Engineer: How does a nanobody grip a surface where greasy side chains sit among charged ones that are costly to take out of water? That is the problem posed by the helices and loops of our target, a small acid-soluble spore protein.

The target sequence is: MRKKKELTEAEKRDLAMKYEVAEELGLLEKVERYGWRGLTSRESGRIGGIMGTRKTAERKRTEADKVDRVDT

The starting nanobody is: QVQLVESGGGMVQPGGSLRLSCAASGFRLGIYRMSWVRRAPGKGPEWVSTISPVVDITYYADSVKGRFTISRDNAKNTLYLQMNSLKPEDTALYYCARVKRLRSGGYTYSHWGQGTQVTVSS

Backbone model:
Amino acid sequence: MRKKKELTEAEKRDLAMKYEVAEELGLLEKVERYGWRGLTSRESGRIGGIMGTRKTAERKRTEADKVDRVDT
Amino acid sequence: QVQLVESGGGMVQPGGSLRLSCAASGFRLGIYRMSWVRRAPGKGPEWVSTISPVVDITYYADSVKGRFTISRDNAKNTLYLQMNSLKPEDTALYYCARVKRLRSGGYTYSHWGQGTQVTVSS
């Protein structure tokens, strides 16, 4: 069994998603400068809400969700 | 301000190897989703590989799996693409791109490099 200080595959996916959601909301620079604790409760709640929805979608995702769009 | 600069392209024979580099400035590369995309002559853009923020979850197009490896060096703020067992069909202009996930479930590129040319020919 892996020790707690090593991330599981699910924990890695969650961490990556958290950074992506923060970037999408324009909060990533704030997180980089002040840490996750620097976010307001509202900001943290928004990230958590989007992560919940997106984690459900990731479990059912197809290759289309991985396709990068070039022309936008 | 945000800049991505690709390098390391060139001419190689089939079966050869190249390592592409993408130097980032104006942002910390390691906390963004990053991709390699290529444009072959006369064709539209083709996604090649992606690396996740912070952790090293990697993804590859079927056409390159087992031959290409994406990686990054956060201390140098640089993304890499190691290309082994190159084939003529890998001939293309290779771009480094910063990726943003859309709420709709797709992705878009927020920033691009200028590209580096890879030519695989006898």
């Amino acid at each position: 069994m892996r020790k707690k200080k090593e991330l599981t595959e699910a924990e890695k996916r969650d961490l990556a998603m958290k950074y992506e959601v923060a970037e999408e909301l324009g909060l990533l620079e704030k997180v980089e400068r002040y840490g996750w604790r620097g976010l307001t409760s509202r900001e943290s709640g928004r990230i958590g809400g989007i992560m919940g929805t997106r984690k459900t979608a990731e479990r059912k995702r197809t290759e289309a969700d991985k396709v990068d769009r070039v022309d936008t | 301000q945000v800049q991505l600069v690709e390098s390391g392209g060139g001419m190689v024979q089939p079966g050869g190897s190249l390592r592409l580099s993408c130097a980032a400035s104006g942002f910390r590369l390691g906390i963004y989703r990053m991709s390699w995309v290529r444009r072959a002559p006369g064709k539209g853009p083709e996604w090649v590989s992606t690396i996740s923020p912070v952790v090293d979850i990697t993804y590859y197009a079927d056409s390159v799996k087992g031959r290409f490896t994406i990686s990054r060096d956060n201390a140098k703020n640089t993304l890499y693409l190691q290309m082994n067992s190159l084939k003529p069909e890998d001939t293309a202009l290779y771009y480094c791109a910063r990726v943003k996930r859309l709420r709709s479930g797709g992705y878009t590129y927020s920033h691009w490099g200028q590209g580096t040319q890879v030519t695989v020919s006898s």

Analyst: The structures and binding effects here are all computed, not measured. Numbering runs sequentially along each chain, without an antibody scheme.

Engineer: Take V55Q, R103F and G105N. Binder Val55 in CDR2 rests on target Lys12 and Leu15; in CDR3, Arg103 grazes target Glu24 and Arg54, and Gly105 has no steady partner. Are these swaps likely to strengthen binding?

Analyst: No, they probably weaken it. Gln55 meets target Lys12, Arg13 and Ala16, Phe103 meets Glu24, and Asn105 brushes Arg61. Losing the greasy Leu15 contact may hurt, but no swap is isolated.

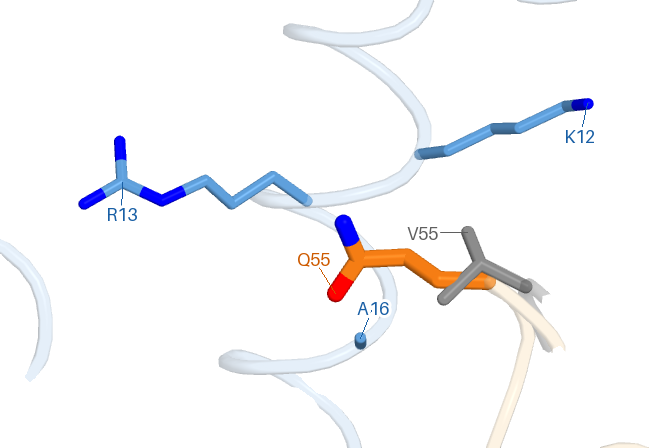
V55Q beside target Lys12, Arg13 and Ala16, with the old side chain gray, the new orange and target residues blue. Dashes in these pictures mark polar contacts in a single prediction; only those that persist from model to model count as bonds in the text.

Engineer: Binder Arg28 in CDR1 pairs with target Glu32. Binder Arg101 in CDR3 pairs with target Glu58 but lies against positive Arg54. With R28T and R101L, would you expect a stronger or weaker binder?

Analyst: Stronger, and this becomes the baseline. Thr28 hydrogen-bonds to target Glu32 through both backbone and side chain, while Leu101 contacts target Glu20. The new bonds or reduced charge repulsion could explain it.

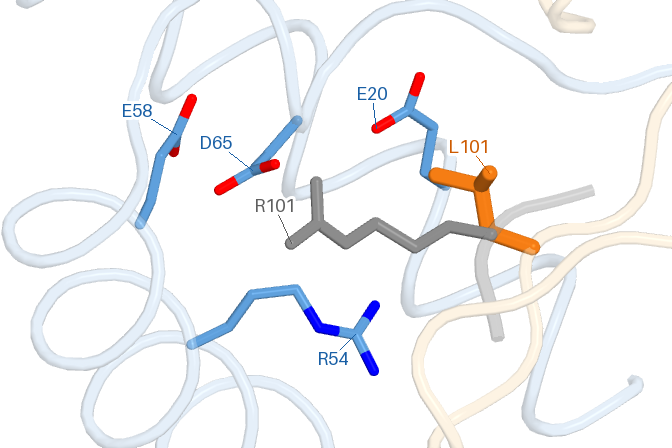
R101L with target Glu20, Arg54, Glu58 and Asp65.

Engineer: Binder Tyr109 in CDR3 leans on target Val70. Does Y109L reduce predicted affinity?

Analyst: No, it stays about level. Leu109 only skims Val70, but new salt bridges from binder Arg98 to target Glu23 and Glu29 may compensate.

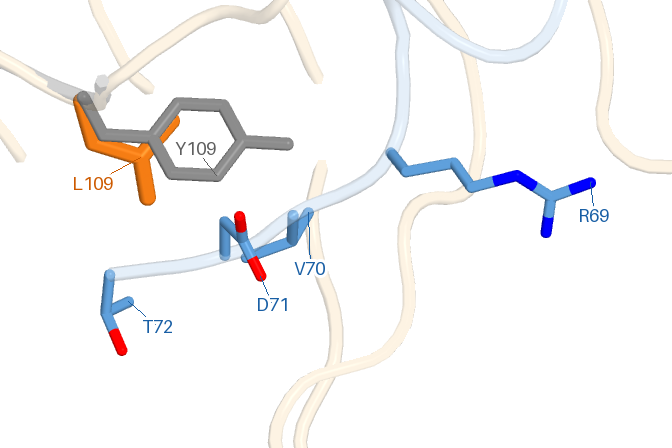
Y109L beside target Arg69 through Thr72.

Engineer: Binder Ile31 in CDR1 contacts target Tyr19, Leu28 and Glu32. Binder Arg103 has a backbone hydrogen bond to target Glu24, and binder Tyr107 grazes target Asp68 and Arg69. What are I31F, R103L and Y107A likely to do to binding?

Analyst: Likely nothing. Phe31 keeps the same partners, Leu103 lies against target Glu24 and Leu25, and Ala107 makes no lasting contact. Gains and losses may cancel.

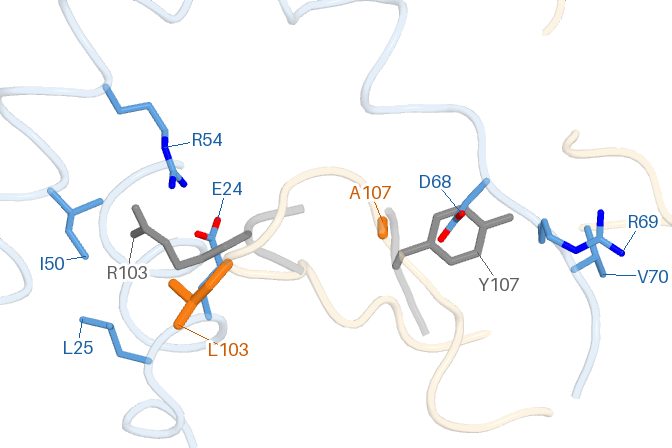
R103L and Y107A with target Glu24, Leu25, Asp68 and Arg69.

Engineer: Assuming I31W were built, replacing the isoleucine against target Tyr19, Leu28 and Glu32, would it beat the baseline?

Analyst: Probably not; it would fall short. Trp31 keeps those neighbors and adds target Val31, but binder Lys100 loses target Glu24. The large indole may disturb nearby packing.

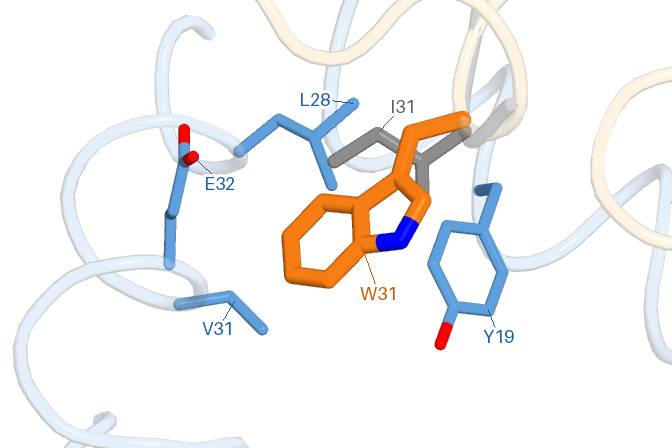
I31W with target Tyr19, Leu28, Val31 and Glu32.

Engineer: Binder Phe27 hardly reaches target Glu32. Is F27N likely to strengthen binding?

Analyst: No, it probably weakens it. Asn27 is equally peripheral, so direct contacts don't explain this. The phenyl ring may support the shape of CDR1.

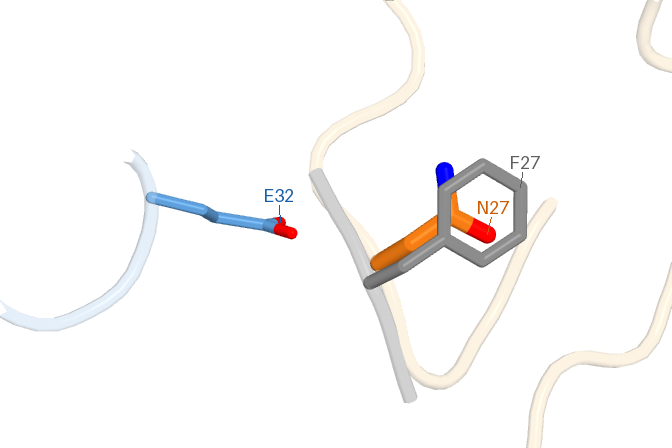
F27N beside target Glu32.

Engineer: Binder Pro53 in CDR2 sits on target Ala16, Tyr19 and Glu20, the last shared with binder Leu101. Would you expect P53W with L101Y to make a stronger or weaker binder?

Analyst: Much weaker, by prediction. No reliable binding arrangement emerges, so the new contacts are unknown. One or both rings may crowd the helix.

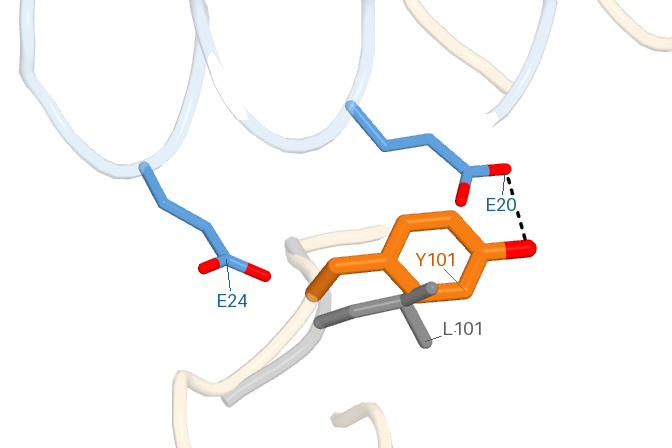
L101Y with target Glu20 and Glu24.

Engineer: Does I31N, at the binder's contact with target Tyr19, Leu28 and Glu32, reduce predicted affinity?

Analyst: Yes, it reduces it. Asn31 keeps Tyr19 and hydrogen-bonds to Glu32, but leaves Leu28, and binder Thr28 loses its side-chain bond to Glu32. Apparently hydrophobic packing is sacrificed just to trade one hydrogen bond for another.

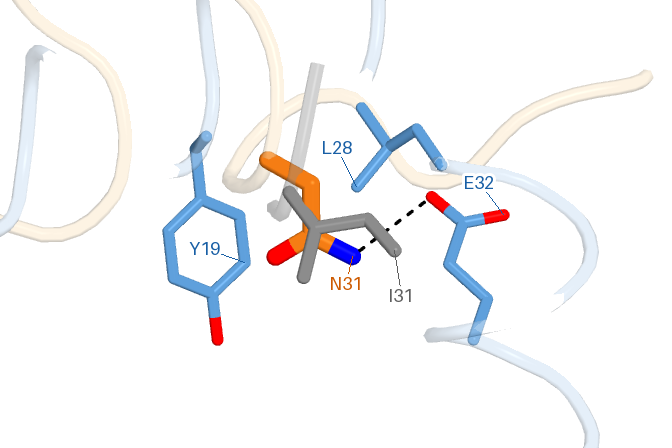
I31N with target Tyr19, Leu28 and Glu32.

Engineer: Binder Pro53 contacts target Ala16, Tyr19 and Glu20; in CDR3, Leu102 brushes target Glu24 and Ser110 has no steady partner. What are P53Y, L102N and S110T likely to do?

Analyst: Likely enhance binding, so all three enter the baseline. Tyr53 spreads across target Tyr19, Glu20, Glu23 and Leu28, hydrogen-bonding to Glu23. Asn102 bonds to target Asp68, while Thr110 stays uninvolved. A ring with a polar tip plausibly suits this mixed surface, though the credit can't be divided.

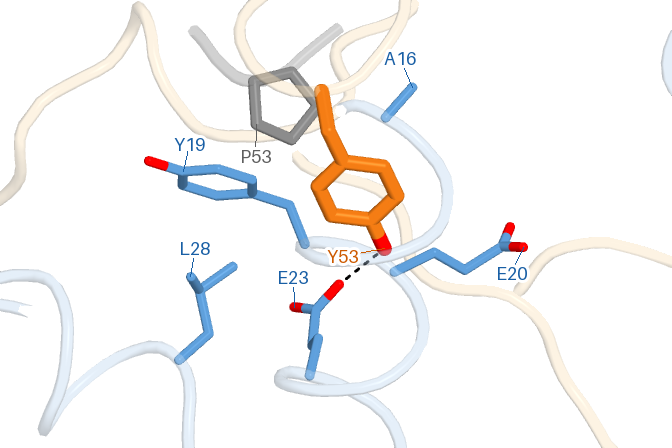
P53Y with target Ala16, Tyr19, Glu20, Glu23 and Leu28.

Engineer: Binder Phe27 grazes target Glu32, Val54 covers target Leu15 and Tyr19, and Val55 meets target Lys12. Would a variant with F27E, V54I and V55A beat the baseline?

Analyst: Probably not; it would fall far short, with no dependable placement. Glu27 might repel target Glu32 or unsettle CDR1, and alanine offers less packing surface.

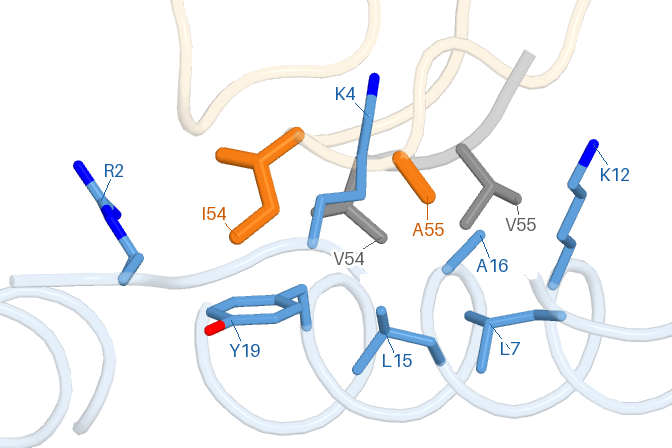
V54I and V55A with target Lys12, Leu15, Ala16 and Tyr19.

Engineer: Binder Val55 touches target Lys12, while binder Ser104 lacks a stable contact. Is V55W with S104K likely to strengthen binding?

Analyst: No, it probably weakens it greatly. The complex is too uncertain to read contacts from. Excess bulk at position 55 is one possibility, but the lysine could also matter.

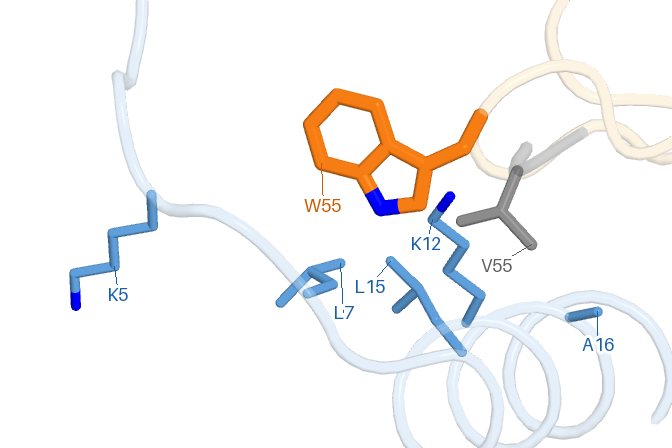
V55W with target Lys12, Leu15 and Ala16.

Engineer: Binder Thr28 bonds twice to target Glu32, binder Arg33 currently has no steady partner, and binder Val99 skims target Glu23. With T28V, R33L and V99A, is predicted binding stronger or weaker?

Analyst: Neither; comparable to before. Val28 loses the hydroxyl's bond but retains the backbone bond and packing, which may suffice. Leu33 and Ala99 remain as detached as their predecessors.

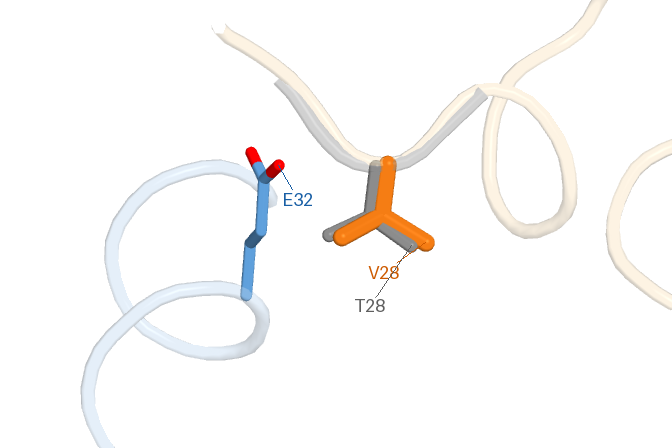
T28V beside target Glu32.

Engineer: Binder Tyr53 spans target Tyr19, Glu20, Glu23 and Leu28. In CDR3, Gly106 has no regular contact and Tyr109 meets target Val67 and Val70. Do Y53V, G106V and Y109F reduce predicted affinity?

Analyst: Yes, sharply, leaving no trustworthy bound structure. Valine lacks tyrosine's reach and hydroxyl, a plausible cause, although replacing glycine could also strain CDR3.

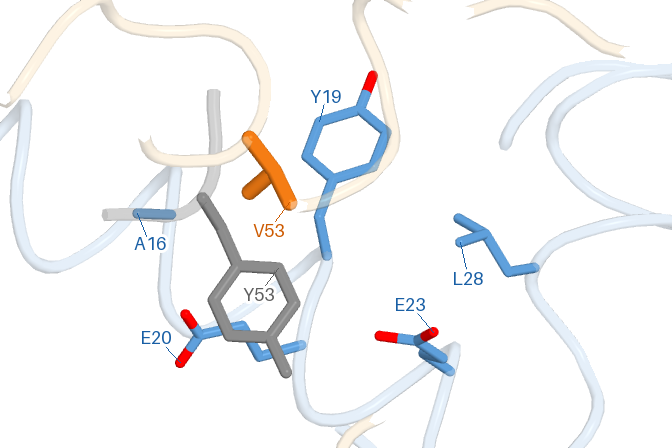
Y53V with target Tyr19, Glu20, Glu23 and Leu28.

Engineer: Binder Leu101 rests against target Glu20. What's L101R, restoring the starting residue, likely to do to binding?

Analyst: Likely enhance it, and the baseline takes it up. Arg101 now forms salt bridges with target Glu20 and Glu24 and a backbone hydrogen bond to Glu23; binder Tyr107 also bonds to Glu20. Target Arg54 is still close, but in this background arginine reaches an acidic cluster that seems to outweigh the repulsion.

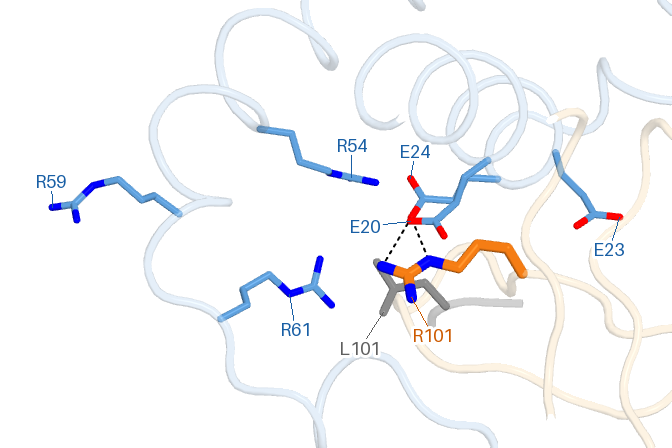
L101R with target Glu20, Glu23, Glu24 and Arg54.

Engineer: Binder Val54 lies on target Leu15 and Tyr19. If V54Y were built, would it be expected to bind better than the baseline?

Analyst: Probably not; they'd be even. Tyr54 keeps both partners, and its neighbors add some packing. There seems to be room for the ring, but little benefit.

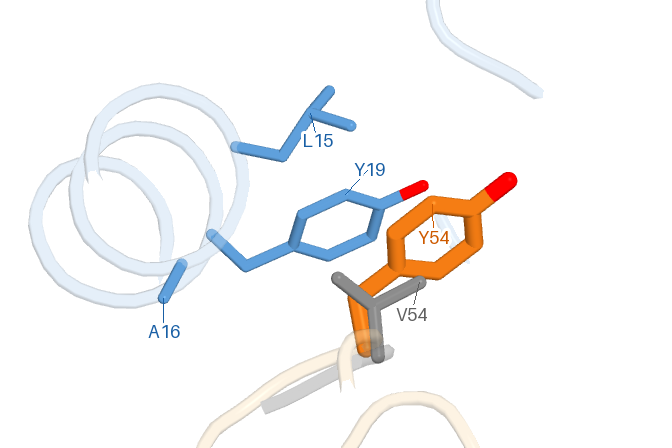
V54Y with target Leu15, Ala16 and Tyr19.

Engineer: Binder Arg103 now only brushes target Glu24 and Leu25. Is R103Y likely to strengthen binding?

Analyst: No, probably neutral. Tyr103 touches them just as lightly, suggesting a position on the rim.

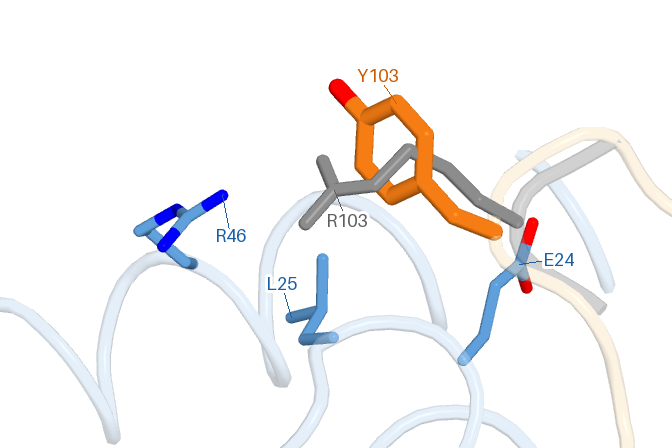
R103Y with target Glu24, Leu25 and Arg46.

Engineer: In this baseline, binder Arg33 forms a salt bridge with target Asp68 and bonds to the backbone of Lys66. Is R33W predicted to give a stronger or weaker binder?

Analyst: Far weaker, in the prediction, with no credible docking. Tryptophan cannot replace the charge pair and may not fit. Leucine's earlier tolerance comes from a baseline where Arg33 lacks these partners.

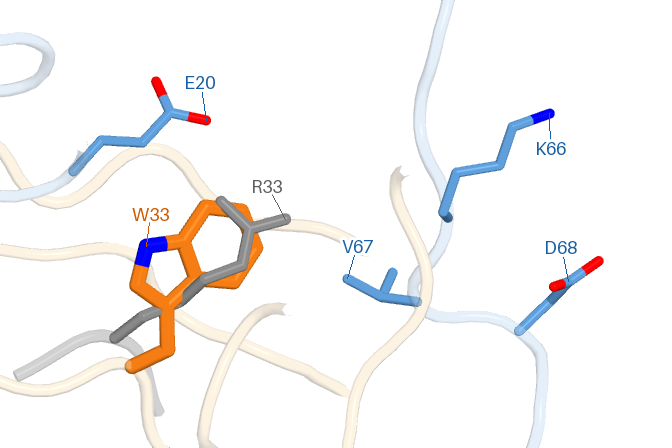
R33W with target Glu20, Lys66, Val67 and Asp68.

Engineer: Binder Val99 contacts target Asp68, and binder Arg101 engages target Glu20, Glu23 and Glu24. Do V99T and R101L reduce predicted affinity?

Analyst: Yes, they reduce it. The nanobody shifts, Thr99 just reaches Glu23, and Leu101 retains only Glu20. The lost salt bridges probably matter, consistent with the single swap at 101.

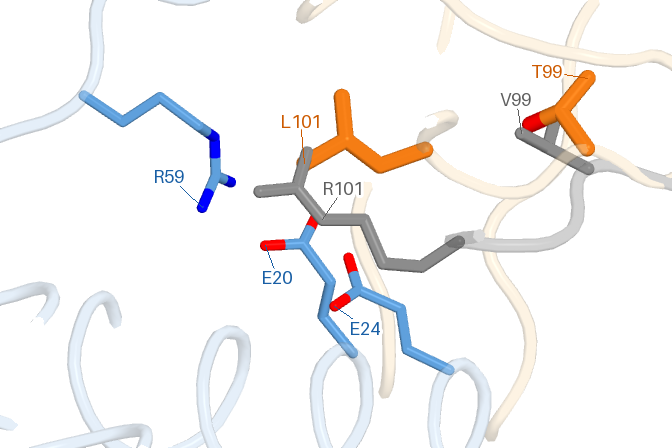
R101L and V99T with target Glu20, Glu24 and Arg59.

Engineer: Binder Tyr109 sits against target Val70. What's Y109R likely to do to binding?

Analyst: Likely nothing. Arg109 keeps Val70 and bonds to the backbone of target Asp71, perhaps only repaying the cost of shedding water.

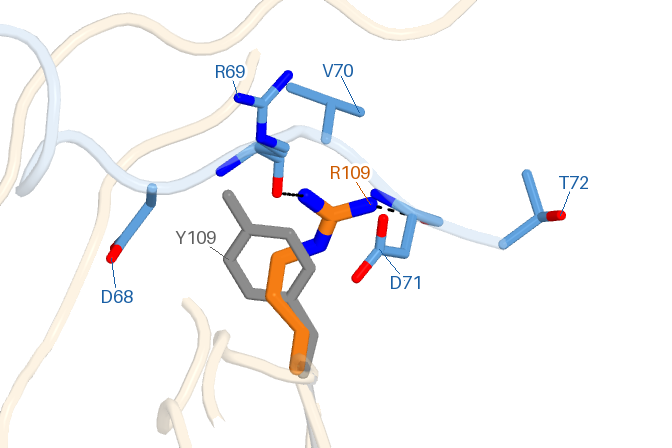
Y109R beside target Asp68 through Thr72.

Engineer: Which design comes out best?

Analyst: The one carrying R28T, P53Y, L102N and S110T, with Arg101 restored. It is predicted to bind far better than the start, with a confidently modelled interface.

Its sequence is: QVQLVESGGGMVQPGGSLRLSCAASGFTLGIYRMSWVRRAPGKGPEWVSTISYVVDITYYADSVKGRFTISRDNAKNTLYLQMNSLKPEDTALYYCARVKRNRSGGYTYTHWGQGTQVTVSS

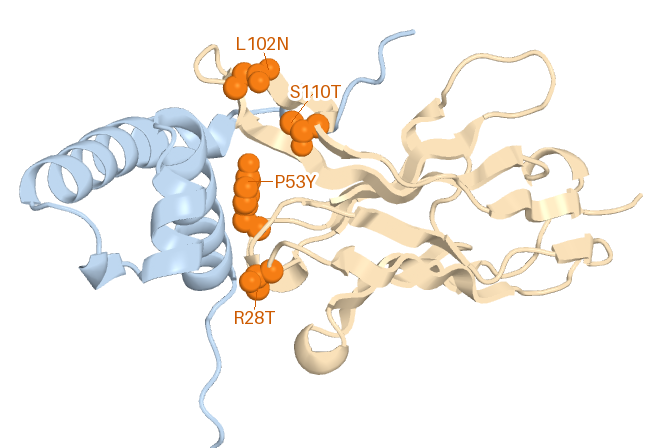
The whole final complex, target pale blue and binder pale orange, with side chains differing from the start as orange spheres.

Engineer: So what does this target want from a binder?

Analyst: The predictions favor hydrophobic packing bordered by partners for the target's acids. On the helical face, that means binder Tyr53 and a moderately sized hydrophobe at 31 against target Tyr19 and Leu28, a hydrophobic side chain at 54, and compact valine at 55. Binder Arg101 suits target Glu20 and Glu24 when it can reach them, and threonine or valine at 28 supports a backbone bond to target Glu32. Along the target's loop, Asp68 pairs with binder Arg33, while target Val67 and Val70 nestle against the nanobody framework.

Binder positions 103 and 109 look permissive. The predictions disfavor tryptophan at 31 or 33, asparagine at 31, and polar replacements for Phe27. Tryptophan at 53 or 55 and valine at 53 also look risky, though that evidence comes only from combined swaps.